Researcher: The target is a DUF721 domain-containing protein from Burkholderiales, possibly a single domain of it. What is the site like?

Modeller: It is mostly helical, mixing hydrophobic and polar side chains, with neighbouring strands and loops completing the surface. All structures and binding outcomes here are computed predictions, not measurements.

Researcher: The target sequence is: MTPDALRIEEAISRSTPLARLQHLLKESQARLAVVRSVVPPALGPHLKPGPIDEAGWTLLVANAAVGAKVRQLLPRLEDALRARGMQVTAIRIRVQ

The starting binder, a nanobody, is: QVQLVETGGGLVQPGGSLRLSCTASGFTINDVLMHWVRQAPGKGLEWLSGILIEMGMTFYADSVKGRFTISRDNAKNTLYLQMNSLQPDDTAVYFCAKSDIIGGPIVNSYWGQGTQVTVSS

This is the structural model for those sequences.
């Protein structure tokens, strides 16, 4: 008796922990869109949204070289986020 | 083609433990949101647990928190649910599911055939 896609997605979407995840990821993706508008276009595909917690926002990067370039741009990224009201405690860079 | 195969169900006494496995093919489990969901006889679907491997995040419904543990073996492309302190109310068909989450709604869900867990004296 296998449920159909709509019933399983309804059960998943009613979950409070997953609803919280969806909100956090939506905010994380919005922050990434701002970051992508500031960084050189070649870097954009190597960035992914990461979690938001009380310590800040994690930006996932494809490799250490991308990470180093993003770290050099952090002041510009923070300014761009602040200009849009997306104040963060810190941007943490994590290599995947 | 996407496939999810659940195994490890069976009959267990109250207070017992079981570990469910879900082997995935056609996609990599570390790229998506993976879940465990169950359906008890005569009841609707209940989401139990989820894992987003790439971000190192796990999630649990209050009803199972502390008793169930979601985990994985990326090399085997396999998801697990360790279930401890099982009670008759945990009797259900357990499904493994995968979904996409792209900063918005959960979409493109697939699930397996399910595995029966029966907790009875």
């Amino acid at each position: 008796m296998t449920p159909d896609a709509l019933r399983i997605e309804e059960a998943i979407s009613r979950s409070t922990p997953l609803a919280r995840l969806q909100h956090l990821l939506k905010e994380s993706q919005a922050r990434l869109a701002v970051v992508r508008s500031v960084v050189p276009p070649a870097l954009g595909p190597h960035l992914k949204p990461g979690p938001i917690d009380e310590a800040g926002w994690t930006l996932l990067v494809a490799n250490a070289a991308v990470g180093a370039k993003v770290r050099q741009l952090l002041p510009r990224l923070e300014d761009a986020l602040r200009a849009r009201g997306m104040q963060v405690t810190a941007i943490r860079i994590r290599v995947q | 083609q996407v496939q999810l195969v659940e195994t490890g169900g069976g009959l267990v006494q109250p207070g017992g433990s079981l570990r469910l496995s879900c082997t995935a093919s056609g996609f990599t489990i570390n790229d998506v949101l993976m879940h465990w969901v169950r359906q008890a006889p005569g009841k609707g679907l209940e989401w139990l647990s989820g894992i987003l491997i790439e971000m190192g995040m796990t999630f649990y419904a209050d009803s199972v928190k502390g008793r169930f543990t979601i985990s994985r073996d990326n090399a085997k492309n396999t998801l697990y649910l360790q279930m401890n302190s099982l009670q008759p109310d945990d009797t259900a068909v357990y499904f493994c599911a995968k979904s996409d989450i792209i900063g918005g709604p959960i979409v493109n869900s697939y699930w397996g055939q399910g595995t029966q867990v029966t907790v009875s004296s």

Numbering is sequential along each chain, not by an antibody scheme. Each candidate edits the best design so far, the reference, and is compared with it. Hypothetically, would Glu54Asp/Ile106Leu make this binder worse or better?

Modeller: Worse, by prediction, so the start remains the reference. There, Glu54 in CDR2 forms a salt bridge with target Lys48, and Ile106 in CDR3 rests against target Ile12, Leu18 and Gln22. Both edits are conservative, yet the candidate cannot be placed reliably on the target, leaving no new contacts to explain the drop.

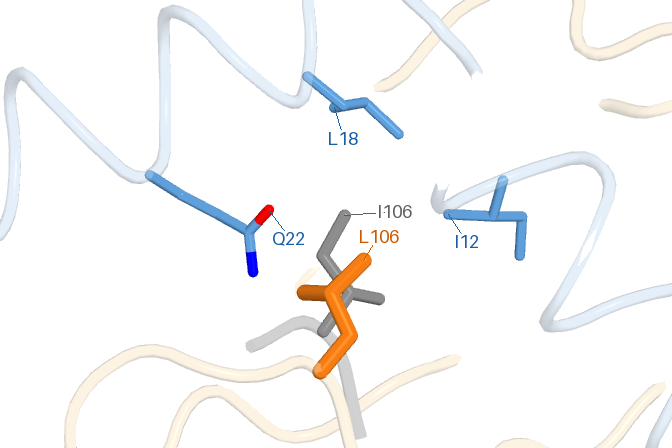
Ile106Leu beside target Ile12, Leu18 and Gln22, with the old side chain gray, the new one orange and the target's residues blue. These views use one predicted model apiece and draw its polar contacts as dashes; the text follows the consensus of the predictions, so the two can differ.

Researcher: Explain what Pro105Glu does to binding.

Modeller: It enhances predicted binding, and this candidate becomes the reference. In CDR3, Pro105 only grazes target Gln22, whereas glutamate hydrogen-bonds to it and lies along target Lys26, forming a salt bridge. An acid suits that lysine, but the gain may also come from freeing the loop of proline's rigidity, since hydrophobic contacts shift elsewhere too.

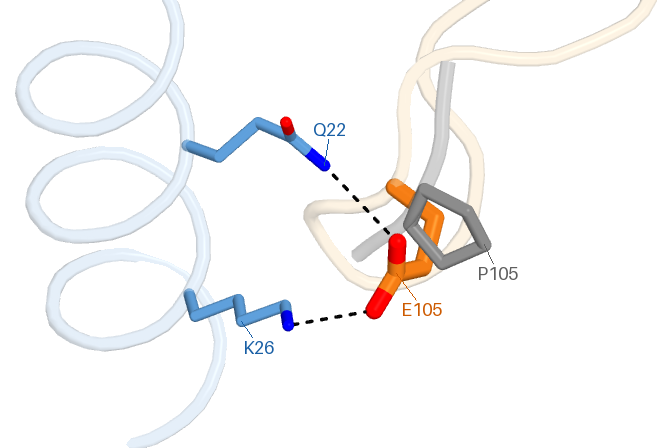
Pro105Glu with target Gln22 and Lys26, the old binder laid onto the new pose.

Researcher: Would Met55Gln/Gly104Asp help or hurt the interaction?

Modeller: It is predicted to hurt badly, and the reference stays. Met55 lies against target Leu25, Gly50 and Pro51, while Gly104 skims the target helix from Gln22 to Gln29. The candidate has no dependable bound arrangement. A polar amide may suit the methionine's nonpolar patch poorly, and aspartate may crowd the helix, but the effects cannot be separated.

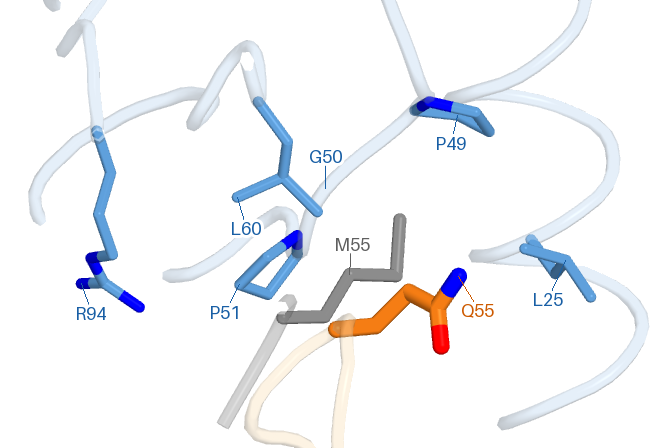
Met55Gln among target Leu25, Gly50, Pro51 and Leu60.

Researcher: Does Glu54Thr/Gly103Gln strengthen or weaken the complex?

Modeller: Neither, in the prediction, so it is not kept. Thr54 gives up glutamate's salt bridge to target Lys48 and hydrogen bond to target Gln96. Gln103, like the glycine, hardly reaches target Gln29. This suggests the bridge is dispensable, although new contacts elsewhere, such as binder His35 with target Leu18, may compensate.

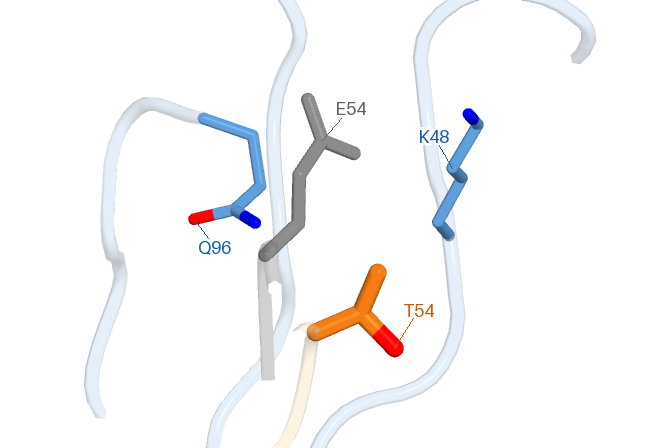
Glu54Thr with target Lys48 and Gln96.

Researcher: Would Ile106Leu alone make the binder worse or better?

Modeller: Neither better nor worse, as modelled, so isoleucine stays. Both side chains rest against target Gln22. They are equally large and hydrophobic, and in this reference the position seems indifferent to their branching.

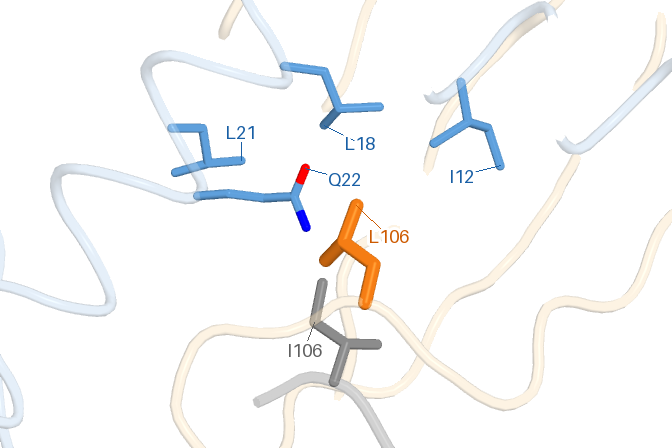
Ile106Leu with target Ile12, Leu18, Leu21 and Gln22.

Researcher: What does Met57Leu/Ser109His do to binding?

Modeller: It enhances computed binding, and both edits enter the reference. Ser109 in CDR3 has no lasting contact, but histidine settles against target Ile8, Glu9 and Ile12 and hydrogen-bonds to that glutamate. In CDR2, position 57 trades target Leu21 for Pro51. A ring that both covers nonpolar surface and donates a hydrogen bond plausibly suits this helix, though neither edit can take sole credit.

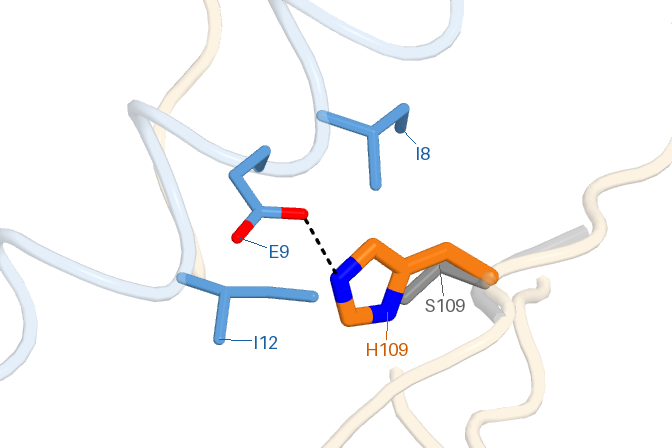
Ser109His with target Ile8, Glu9 and Ile12, the old binder laid onto the new pose.

Researcher: Would Met55Val help or hurt?

Modeller: Hurt, according to the prediction, so methionine stays. It spans target Leu25, Gly50 and Pro51, while valine reaches only the proline. Binder His35 also loses target Leu18. Being hydrophobic is apparently not enough here, and the patch seems to need methionine's length as well.

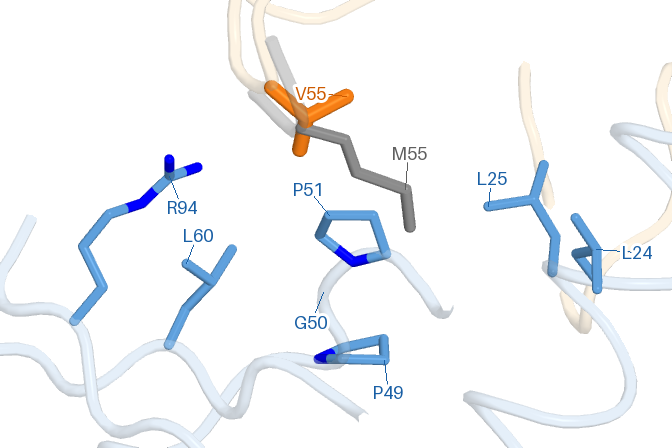
Met55Val among target Leu24, Leu25, Gly50 and Pro51.

Researcher: Does His35Tyr/Ile106Ser strengthen or weaken the complex?

Modeller: It greatly weakens the modelled complex and is dropped. In the reference, His35 in CDR1 meets target Ile12 and Leu18, while Ile106 leans on target Gln22 and Leu25, with a backbone hydrogen bond to that glutamine. No trustworthy placement emerges for the candidate. Tyrosine may be too bulky, serine may cover too little nonpolar surface, or both.

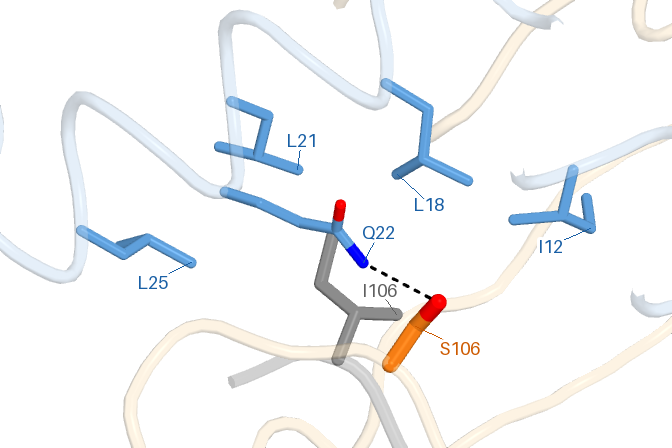
Ile106Ser with target Ile12, Leu18, Leu21, Gln22 and Leu25.

Researcher: Hypothetically, would the binder be worse or better with Met55Thr/Glu105Ser?

Modeller: Far worse, by prediction, so the reference holds. Thr55 keeps no stable hold on the target's Leu25, Gly50 and Pro51 patch. Ser105 merely brushes target Gln22 and Lys26, without glutamate's hydrogen bond and salt bridge. The loss at 55 echoes the valine result, but either edit could contribute.

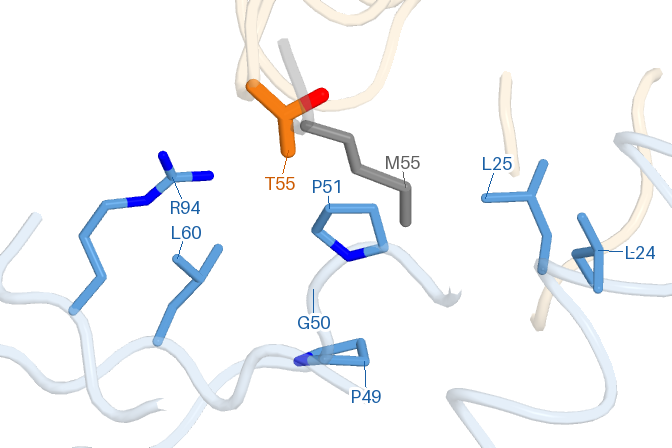
Met55Thr among target Leu24, Leu25, Gly50 and Pro51.

Researcher: Explain what Glu105Gln does to binding.

Modeller: It leaves predicted binding about unchanged, and glutamate stays. Glutamine still lies along target Lys26, but loses the salt bridge and the hydrogen bond to target Gln22. The charge therefore seems unnecessary, which supports the idea that removing proline accounts for much of the earlier gain.

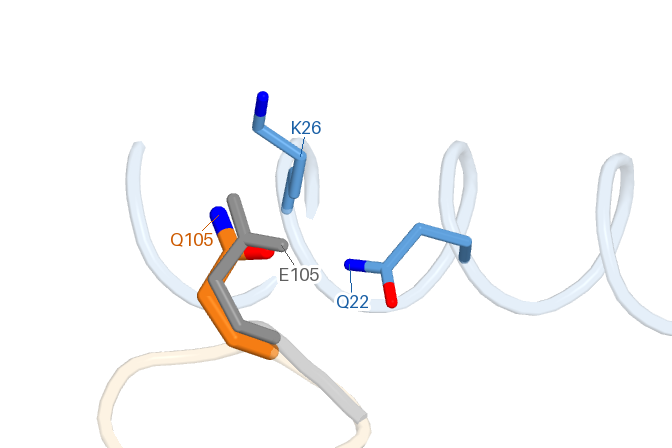
Glu105Gln with target Gln22 and Lys26.

Researcher: Would Gly104Glu/Ile106His help or hurt the interaction?

Modeller: It is expected to hurt severely, and neither edit is kept. Gly104 sits at the surface of the target helix, and Ile106 holds target Gln22 and Leu25. The candidate's position on the target is uncertain. The loop may need glycine's smallness or flexibility, or a polar ring may replace isoleucine poorly.

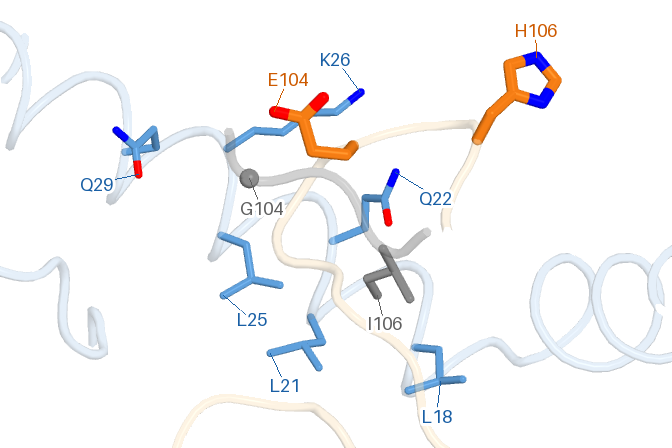
Gly104Glu/Ile106His near target Gln22, Leu25, Lys26 and Gln29, the variant laid onto the earlier design's pose.

Researcher: Does Gly56Gln strengthen or weaken the complex?

Modeller: It does neither, as computed, so glycine stays. Either residue at this CDR2 position makes only glancing contact with target Arg94, so the added side chain probably finds little to engage.

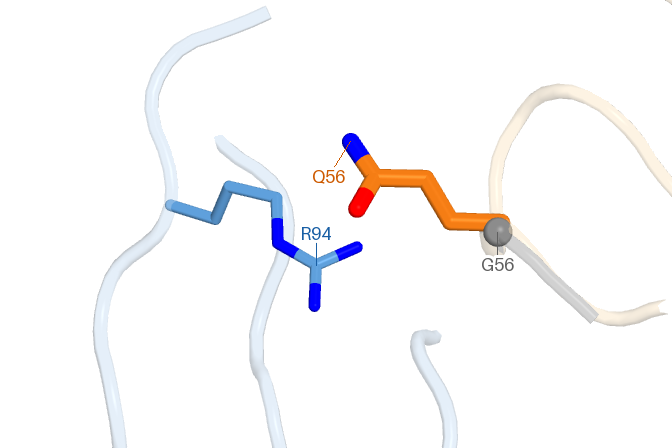
Gly56Gln with target Arg94.

Researcher: Would Leu57Met/Glu105Ala make binding worse or better?

Modeller: Neither, in the prediction, and the reference is unchanged. Leu57 rests on target Pro51, whereas methionine only skirts it and target Leu21 and Leu24. Ala105 loses the polar links to target Gln22 and Lys26. That both are tolerated again suggests those links are optional, and hints that His109 matters more than Leu57 in their joint gain.

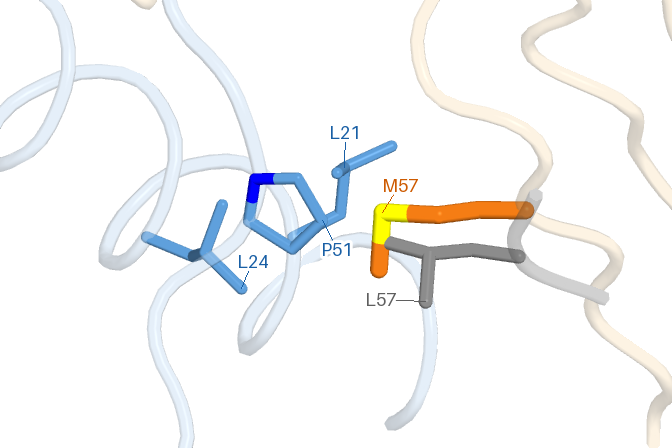
Leu57Met with target Leu21, Leu24 and Pro51.

Researcher: What does Leu52Glu/Leu57His do to binding?

Modeller: It sharply impairs predicted binding and is set aside. Leu52 in CDR2 sits loosely by target Leu21 and Leu25, and glutamate presses against the first of these. His57 largely lets go of target Pro51, and binder Glu54 loses its bridge to target Lys48. Placing a charge against leucine is a likely cost, though it is not isolated here.

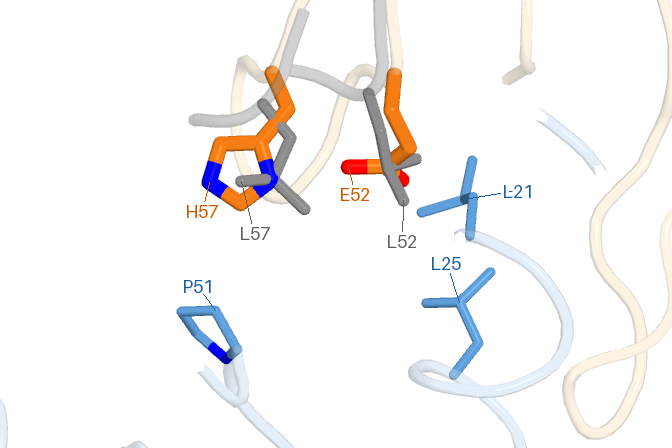
Leu52Glu/Leu57His with target Leu21, Leu25 and Pro51.

Researcher: Would Glu54Tyr/Gly103Phe help or hurt?

Modeller: Help, by prediction, making this candidate the reference. Tyr54 exchanges the salt bridge with target Lys48 for contact with target Leu60, while Phe103, like glycine, only grazes target Gln29. Binder Trp47, Met55 and Phe59 gain target Ala11, Leu24 and Pro17 respectively, and Glu105 loses its hydrogen bond to target Gln22. An aromatic ring against leucine is a plausible benefit, but the credit belongs to the pair.

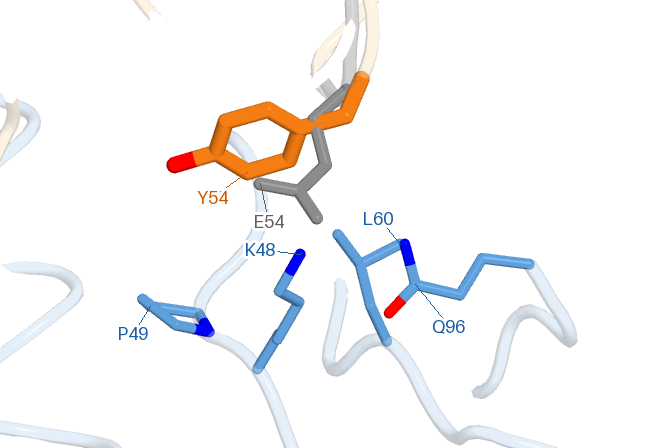
Glu54Tyr with target Lys48, Pro49, Leu60 and Gln96.

Researcher: Does Leu52Ile/Phe59Lys strengthen or weaken the complex?

Modeller: It weakens the predicted complex, so the reference stands. Ile52 keeps leucine's contact with target Leu21 and adds target Leu25, but Lys59 scarcely meets target Pro17 and Leu21, which phenylalanine covers. Binder Leu33 also loses target Leu21, and Met55 loses target Leu24. Trading a ring for a charge on nonpolar surface seems the likelier cause, though the edits come together.

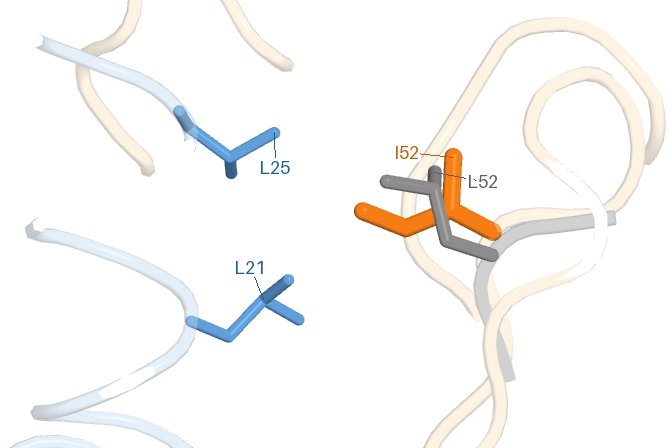
Leu52Ile with target Leu21 and Leu25.

Researcher: Which design ranks best overall?

Modeller: The one carrying Glu54Tyr/Met57Leu/Gly103Phe/Pro105Glu/Ser109His. It is predicted to bind far better than the start, with a confidently modelled interface. Its sequence is: QVQLVETGGGLVQPGGSLRLSCTASGFTINDVLMHWVRQAPGKGLEWLSGILIYMGLTFYADSVKGRFTISRDNAKNTLYLQMNSLQPDDTAVYFCAKSDIIFGEIVNHYWGQGTQVTVSS

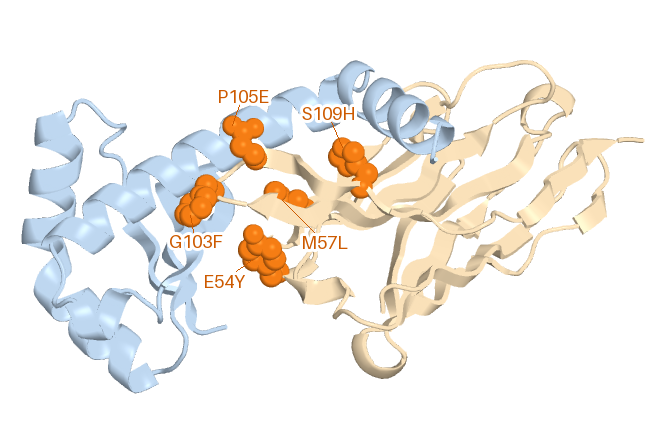
The whole final complex, with the target pale blue, the binder pale orange and the side chains that differ from the start as orange spheres.

Researcher: What does this target want from a binder?

Modeller: The predictions favor broad nonpolar coverage. Binder His109, with framework Leu45 and Trp111, covers the helix around target Ile8. Binder Leu33, His35, Trp47, Leu52 and Phe59 share the stretch from target Ala11 to Leu21. Position 55 does best with long, hydrophobic methionine, reaching from target Leu25 to Pro51, and 106 accepts isoleucine or leucine beside target Gln22. Tyr54 against target Leu60 is favored together with Phe103, as His109 is with Leu57. At 105, glutamate outranks proline, but its charge appears optional.

The predictions disfavor shortening Met55. Less certainly, because the evidence comes from paired edits, they argue against polar residues at 55 or 106, charges at 52 or 59, tyrosine at 35, and an acidic residue in place of Gly104.